Engineer: The target is a thioredoxin-like fold domain-containing protein from Arcobacter arenosus: MGKIVFLIFMLSSFLISSEIKELKTFDDIKEDKKNFLMFSTDYCPWCAKQKRVLEEIDIIRDDLYMFYVNDSSDIFKKLLKKYSFSIKYFPTSYVIEKSDGELIILYEFQGYQKKENILKVLNDEDSF

The starting nanobody, numbered sequentially along its chain, is: QVQLQESGGGLVQAGGSLRLSCAASGRTSSITAMGWFRQAPGKEREFVTAIKWSGGSTNYADSVKGRFTISRDNAKNTAYLQMNSLKPEDTAVYYCAGIEYNDEVPPFMRYYWGQGTQVTVSS

Co-folded model of the target and the binder:
Amino acid sequence: MGKIVFLIFMLSSFLISSEIKELKTFDDIKEDKKNFLMFSTDYCPWCAKQKRVLEEIDIIRDDLYMFYVNDSSDIFKKLLKKYSFSIKYFPTSYVIEKSDGELIILYEFQGYQKKENILKVLNDEDSF
Amino acid sequence: QVQLQESGGGLVQAGGSLRLSCAASGRTSSITAMGWFRQAPGKEREFVTAIKWSGGSTNYADSVKGRFTISRDNAKNTAYLQMNSLKPEDTAVYYCAGIEYNDEVPPFMRYYWGQGTQVTVSS
């Protein structure tokens, strides 16, 4: 009896995962929730560590879409050309809102941020 | 603010050698390592090698170990890449990279890129 229930519980734990997707196009940014963009580069240990933190956060909440944006991508160049993202080093992350096809920058995270710091900002009603 | 200029590329027969140079200028005090990346047509840019500016420790991609050697001259703010036993698959644009790596708060990294120099290895 308990073995079957335990196996299902264990499989659920193994199946519960979140993988932060690469932003490919402007249309990937949706208007029904806020979006979290982590700007990243290849061969970046702090970017890899930040991605793992964001995956943990994405498991425990569903009120944001989360993406990373690689600096070699066309969408990276398009976003920096049109909007006021200030990307000097990596990772640099933003909370944004998309309304009527336009982006509003709500918050900026400079460099690698611990999970606790990100959650403090996301949970604070005065942040946005 | 940091400018990098590569030189030394060219055409060479398989089995031959080339030596690339990368001179750094501007605000070079922020650089903690220098290295080389390469990009073949239709492929993503890939890591080749890097050398830490302090202490001189090196790292090599598996595909170039034993054939390529990175070195530096701190007085000239210059890194060198000696490429021996060249193969046709080494054909690429080689980019010098200045690397700013910060492990203090907030942790981050930043690349500074050269314009690239073409290396062509004929069979």
């Amino acid at each position: 009896m308990g073995k079957i229930v335990f196996l299902i519980f264990m499989l659920s734990s193994f199946l519960i995962s979140s993988e932060i997707k690469e932003l490919k196009t402007f249309d990937d940014i949706k208007e029904d929730k806020k979006n979290f963009l982590m700007f990243s580069t290849d061969y970046c240990p702090w970017c890899a560590k930040q991605k793992r933190v964001l995956e943990e956060i994405d498991i425990i909440r569903d009120d944001l879409y989360m993406f990373y944006v690689n600096d070699s991508s066309d969408i990276f160049k398009k976003l920096l050309k049109k909007y006021s993202f200030s990307i000097k080093y990596f990772p640099t992350s933003y909370v944004i809102e998309k309304s009527d096809g336009e982006l509003i920058i709500l918050y900026e995270f400079q460099g690698y941020q611990k999970k606790e710091n990100i959650l403090k900002v996301l949970n604070d009603e005065d942040s946005f | 603010q940091v400018q990098l200029q590569e030189s030394g590329g060219g055409l060479v027969q398989a089995g031959g050698s080339l030596r690339l140079s990368c001179a750094a200028s501007g605000r070079t005090s922020s650089i903690t390592a220098m290295g080389w990346f390469r990009q073949a047509p239709g492929k993503e840019r890939e890591f080749v090698t890097a050398i830490k500016w302090s202490g001189g420790s090196t790292n090599y991609a598996d595909s170039v170990k034993g054939r390529f050697t990175i070195s530096r001259d701190n007085a000239k703010n210059t890194a060198y890449l000696q490429m021996n036993s060249l193969k046709p698959e080494d054909t690429a644009v080689y980019y010098c990279a200045g690397i700013e790596y910060n492990d203090e708060v907030p942790p981050f990294m930043r690349y500074y890129w050269g314009q690239g120099t073409q290396v062509t290895v004929s069979s």

Analyst: Every structure and binding outcome here is computed rather than measured.

Engineer: Does the binder bind the target better with N102R, F108W and M109N in CDR3?

Analyst: No, it is predicted to bind far worse, so the starting design stays. Originally, binder Asn102 hydrogen-bonds through its backbone to target Trp46, Phe108 rests on target Tyr89, and Met109 packs against target Cys44 and Pro45 while pairing backbones with Phe90. The mutant has no reliable pose. Replacing greasy methionine with polar asparagine may hurt, but these mutations cannot be separated.

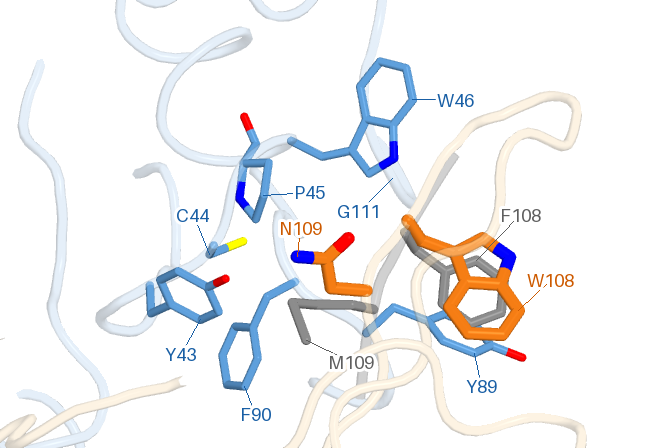
M109N and F108W near target Cys44, Pro45, Tyr89 and Phe90, with old side chains gray, new ones orange and target residues blue. Only one of the repeated predictions is pictured each time, with dashes for its possible hydrogen bonds; some don't hold up in repeat predictions, and the text doesn't count them.

Engineer: Is P107I likely to make the binder stickier toward the target?

Analyst: No, likely much less sticky. Binder Pro107 nestles against target Trp46 and Tyr112 and forms a backbone hydrogen bond with Tyr112. Isoleucine alone leaves the model unable to place the binder confidently. Its branched shape may fit poorly beside those rings, so being hydrophobic is apparently not enough.

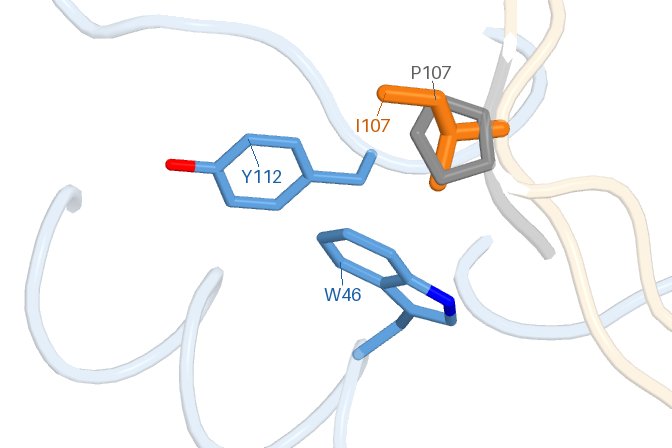
P107I beside target Trp46 and Tyr112.

Engineer: I'm worried V105P, P107R, F108W and Y111K might wreck binding. Should I be?

Analyst: No, they should enhance it, and this becomes the best design so far. Binder Tyr111 packed on target Thr41 and hydrogen-bonded to the Tyr43 backbone; Lys111 instead hydrogen-bonds to Thr41 and the Asp42 backbone, and forms a salt bridge with Asp42. Binder Arg107 keeps the Trp46 packing and Tyr112 backbone bond, Trp108 still covers target Tyr89, and position 105 has no lasting contact either way. Framework Arg45 also pairs with target Asp42, although framework Glu44 now approaches the like-charged target Glu22. Positive charge near Asp42 plausibly helps, but the credit is shared.

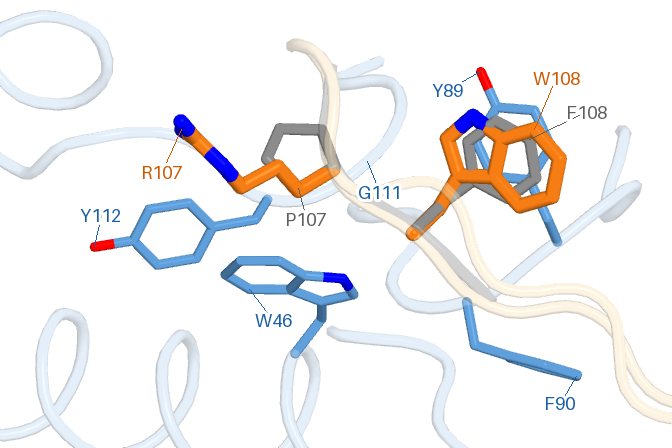
P107R and F108W with target Trp46, Tyr89 and Tyr112.

Engineer: Is the D103E, P106D, R110E mutant worse at binding than the best design so far?

Analyst: Yes, far worse in the prediction, with no dependable pose. Binder Asp103 only grazes target Trp46, while Pro106 leans on target Gln110 and Arg110 on target Tyr89. The mutations remove a rigid proline and make CDR3 more negative, which may be unwelcome near target Lys88 and Asp42.

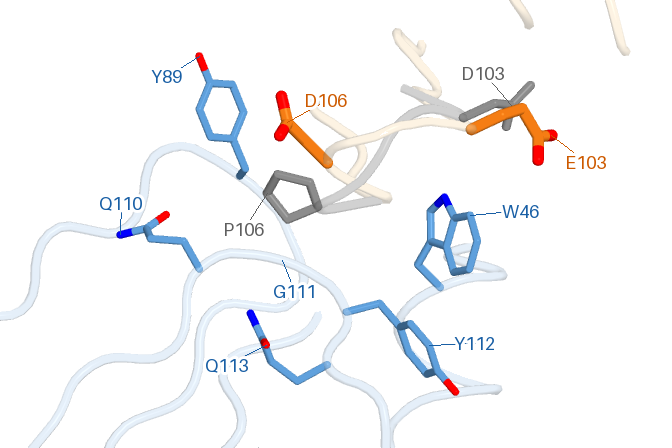
P106D and D103E near target Trp46 and Gln110.

Engineer: In which direction do N102Y, D103Q, R107L and R110A push binding?

Analyst: Sharply downward, by the model, which finds no convincing pose. Binder Asn102 and Asp103 sit by target Trp46, Arg107 packs on that ring, and Arg110 lies against target Tyr89. Arginine's long, flat-tipped side chain suits aromatic surfaces, so losing both arginines is one possible cause.

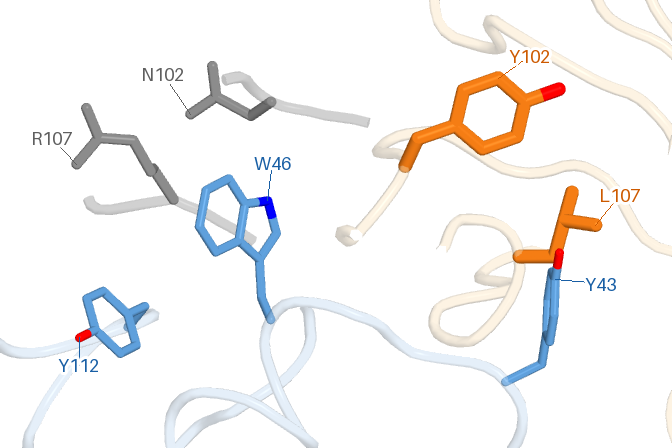
R107L and N102Y laid onto the earlier design's pose, near target Tyr43, Trp46 and Tyr112.

Engineer: Does the binder do better with Y101L, N102Y and P106Y?

Analyst: No, predicted binding is far worse. Binder Leu101 still packs on target Pro45, and Tyr102 retains the backbone bond to target Trp46. Binder Tyr106 gives up proline's contact with target Gln110 and only brushes Gly111 and Tyr112. Losing proline could loosen the loop, but with neighboring binder residues gaining some packing, the contacts hardly explain so large a drop.

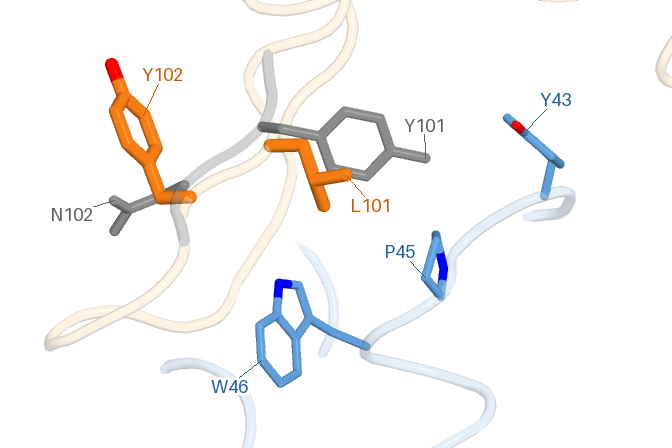
Y101L and N102Y beside target Tyr43, Pro45 and Trp46.

Engineer: Are N59D, D103Y and R110E likely to make it stickier?

Analyst: No, likely far less sticky. Binder Asn59, in CDR2, hydrogen-bonds to target Tyr43, and Arg110 packs on target Tyr89. The mutant settles in a different pose, with Asp59 against target Leu11, Tyr103 against target Glu56, and Glu110 just reaching target Phe6. Both mutants carrying R110E fare badly, which casts suspicion on that charge reversal without isolating it.

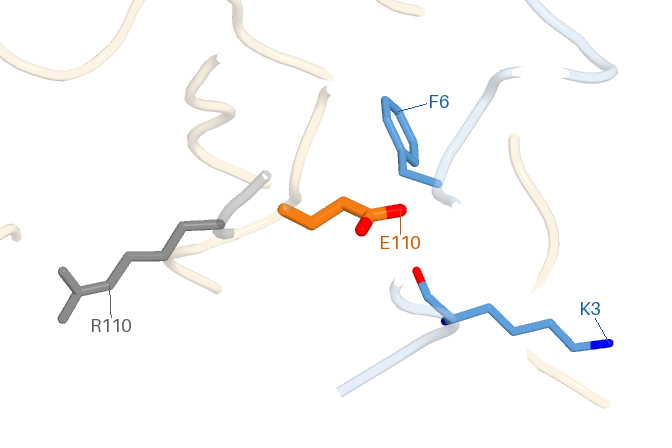
R110E near target Lys3 and Phe6, with the old binder laid onto the new pose.

Engineer: Should I worry that Y101M, D103E, R107Y and K111S might wreck binding?

Analyst: Yes, binding is predicted to worsen. Binder Met101 keeps the contact with target Pro45, Glu103 remains marginal, and Tyr107 packs on target Trp46 and Tyr112. Ser111, however, barely reaches target Thr41 and loses lysine's hydrogen bonds and salt bridge to Asp42. Serine is probably too short for that job. Binder Asn59 also loses its bond to target Tyr43.

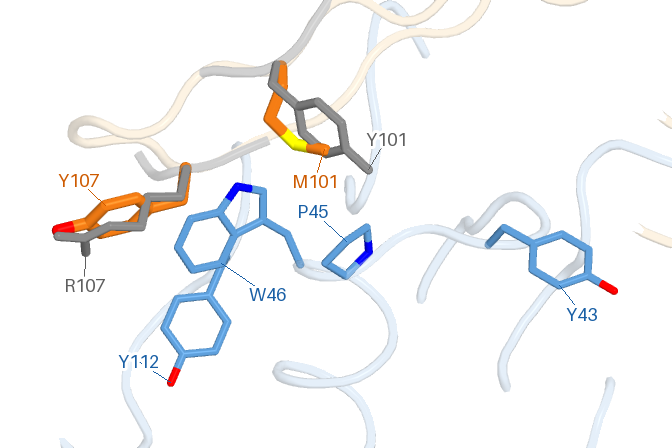
R107Y and Y101M with target Pro45, Trp46 and Tyr112.

Engineer: Is the N102T, R107L, W108M mutant a worse binder than the best design so far?

Analyst: Yes, the model rates it much worse and cannot settle on a pose. Binder Asn102 and Arg107 engage target Trp46, and Trp108 lies on target Tyr89. Methionine gives up that ring-to-ring contact, and leucine at 107 may share isoleucine's poor fit.

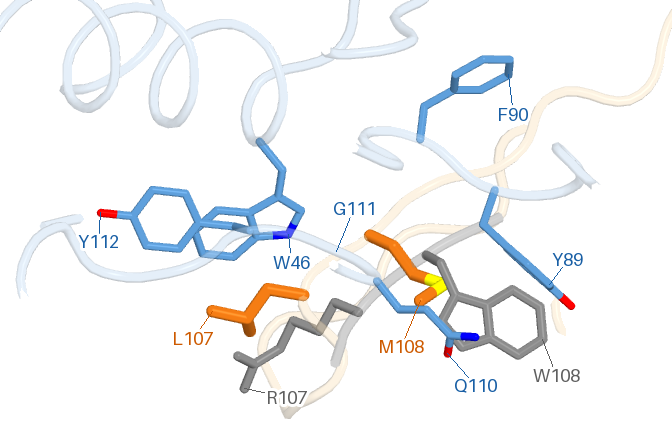
R107L and W108M near target Trp46, Tyr89 and Tyr112.

Engineer: Which way do S29D, R107P, M109N and K111Y push binding?

Analyst: Steeply downward in the prediction, though the binder stays docked. Position 29, in CDR1, remains out of contact, and Pro107 packs on target Trp46 and Tyr112. Binder Asn109 keeps methionine's links to target Cys44 and Phe90 and adds a hydrogen bond to the Trp46 backbone. Tyr111 packs on target Thr41 and Phe90 but loses the Asp42 interactions. That loss, or the cost of burying a polar amide at 109, may outweigh the new contacts.

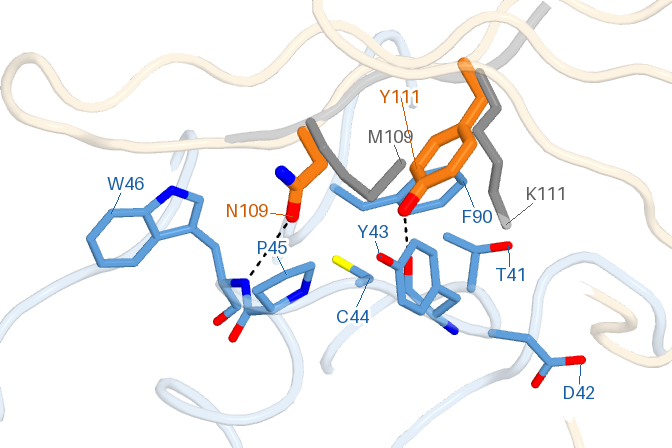
M109N and K111Y among target Thr41, Asp42, Cys44, Trp46 and Phe90.

Engineer: Does it bind better with P106G, R107P and M109S?

Analyst: No, the computed result is far worse, without a trustworthy pose. Binder Pro106, Arg107 and Met109 contact target Gln110, Trp46 and Cys44, respectively. Glycine adds flexibility and serine removes hydrophobic bulk, either of which could undermine the backbone pairing with target Tyr112 and Phe90.

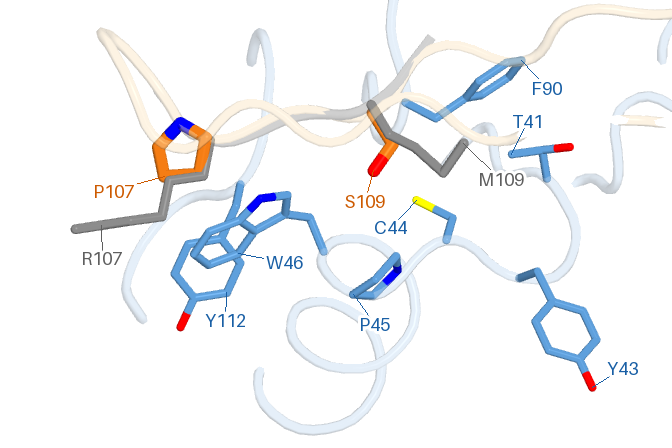
M109S and R107P near target Cys44, Trp46, Phe90 and Tyr112.

Engineer: Is K52E, in CDR2, likely to make the binder stickier?

Analyst: Yes, likely stickier, and it joins the best design so far. Neither lysine nor glutamate makes a lasting contact with the target, and binder Asn59 even loses its hydrogen bond to target Tyr43. The gain belongs to this mutation, but the contacts do not explain it.

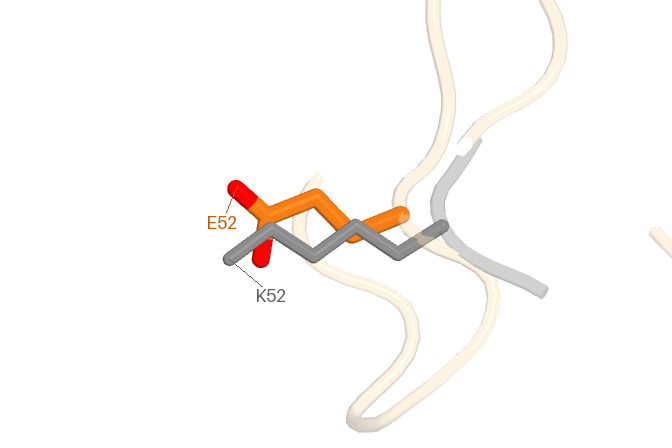
K52E, with no target residue close enough to be drawn.

Engineer: I'm worried about S29D, Y101I and N102R. Should I be?

Analyst: No, they should improve binding, and all are carried forward. Binder position 29 still makes no steady contact. Ile101 only skims target Trp46, where tyrosine packed on both Pro45 and Trp46, and Arg102 preserves the backbone bond to Trp46. Meanwhile, binder Asp103 gains packing and a hydrogen bond with Trp46, and Met109 reaches target Tyr43. The smaller residue at 101 may let the loop resettle. N102R also appeared in the first mutant, so that setback need not have been its fault.

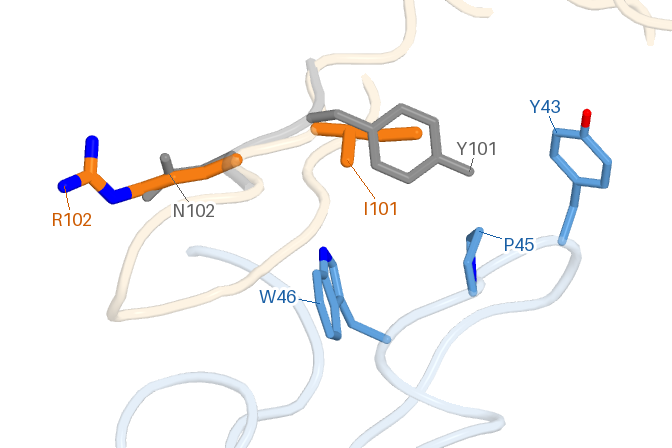
Y101I and N102R beside target Tyr43, Pro45 and Trp46.

Engineer: Is the S30I, N59S, D103E mutant worse than the best design so far?

Analyst: No, it is predicted to be better, and it takes over. Binder position 30 stays out of contact, position 59 still just grazes target Tyr43, and Glu103 largely gives up aspartate's hold on target Trp46. Elsewhere, framework Glu44 gains packing on target Ser72 and Ser73, and Ile101 on target Pro45, while some Tyr43 packing and the salt bridge from binder Arg45 to target Asp42 disappear. These trades offer no clear explanation.

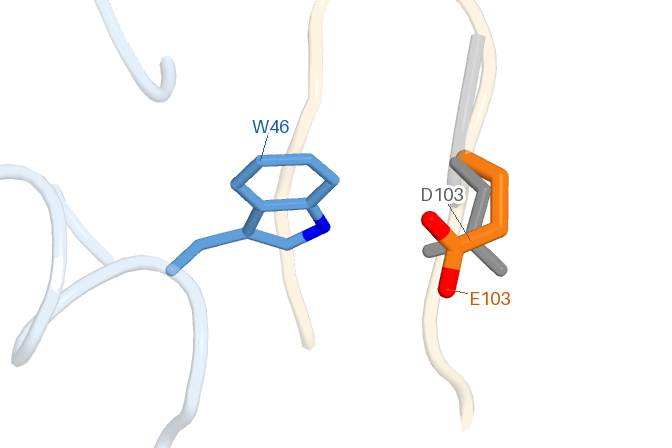
D103E next to target Trp46.

Engineer: In which direction do S59P, W108I, R110V and K111Y push binding?

Analyst: Far downward, the model predicts, with no credible pose. Binder Ser59 is marginal, but Trp108 covers target Tyr89, Arg110 lightly touches target Lys88 and Tyr89, and Lys111 bonds to target Thr41 and Asp42. Removing an aromatic ring and both positive charges together may leave too little to anchor CDR3.

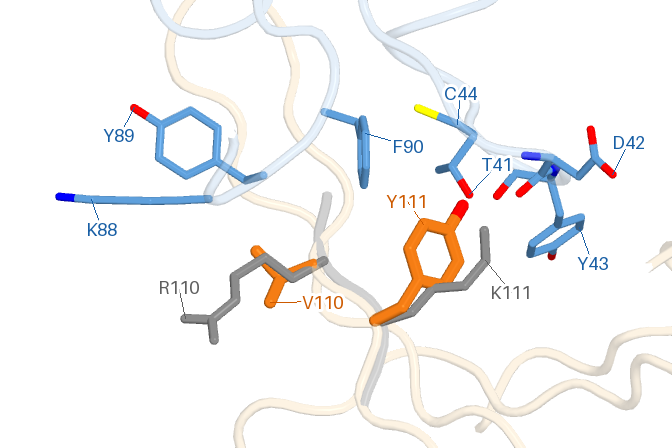
K111Y and R110V laid onto the earlier design's pose, near target Thr41, Asp42, Lys88 and Tyr89.

Engineer: Does the binder bind better with R107P, W108F and K111R?

Analyst: No, it is expected to bind far worse. Yet binder Pro107 keeps the contacts with target Trp46 and Tyr112, Phe108 still rests on target Tyr89, and Arg111 preserves the hydrogen bonds to target Thr41 and Asp42. The contacts leave the drop unexplained; even conservative swaps that retain every partner can accompany a large predicted loss.

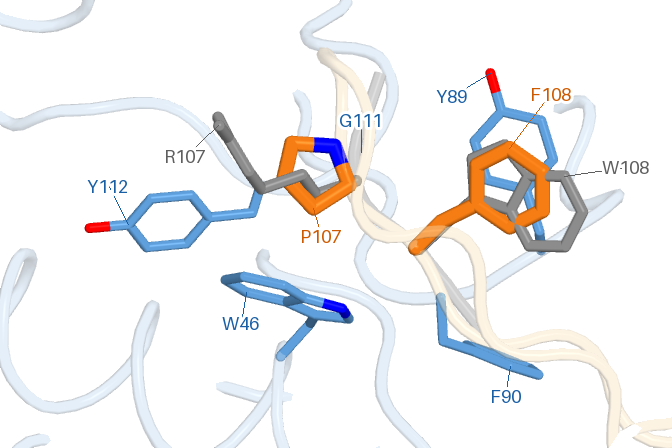
R107P and W108F with target Trp46, Tyr89 and Tyr112.

Engineer: Are S59I, R110Y and K111Q likely to make it stickier?

Analyst: No, likely much less sticky, and the pose becomes uncertain. Binder Ser59 and Arg110 touch the target only lightly, while Lys111 bonds to target Thr41 and Asp42. Glutamine can donate hydrogen bonds but lacks lysine's charge, and losing Arg110 drains more positive charge, which may matter here.

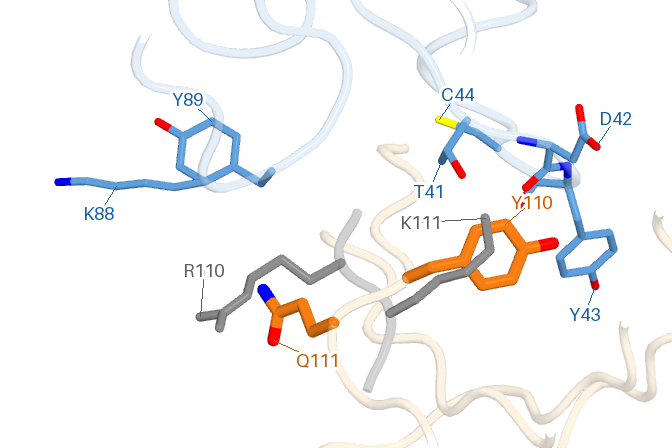
R110Y and K111Q laid onto the earlier design's pose, near target Thr41, Asp42, Lys88 and Tyr89.

Engineer: Which design comes out best overall?

Analyst: The one completed by S30I, N59S and D103E. It has a confidently modelled interface and is predicted to bind far better than the start: QVQLQESGGGLVQAGGSLRLSCAASGRTDIITAMGWFRQAPGKEREFVTAIEWSGGSTSYADSVKGRFTISRDNAKNTAYLQMNSLKPEDTAVYYCAGIEIREEPPRWMRKYWGQGTQVTVSS

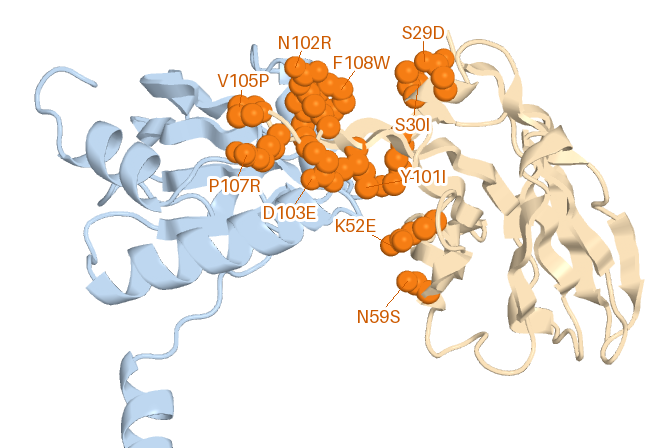
The whole final complex, with the target pale blue, the binder pale orange and side chains that differ from the start as orange spheres.

Engineer: What does this target want from a binder?

Analyst: The predictions favor a CDR3 whose backbone bonds to target Trp46, Tyr112 and Phe90 through binder positions 102, 107 and 109. The preferred side chains are arginine at 107 against target Trp46 and Tyr112, tryptophan at 108 on Tyr89, methionine at 109 on Cys44, and lysine at 111 reaching Thr41 and Asp42. Around this core, binder Ile101 meets target Pro45, binder Phe47, Ala50 and Ile99 cradle target Tyr43, and framework Arg45 forms a salt bridge with target Asp71. Glutamate at binder position 52 is favored without direct contact.

The predictions disfavor isoleucine or leucine at 107, small polar residues at 109, and replacing Pro106, Arg110 or Lys111. Only P107I and K52E are tested alone, so the other preferences are inferred from combinations.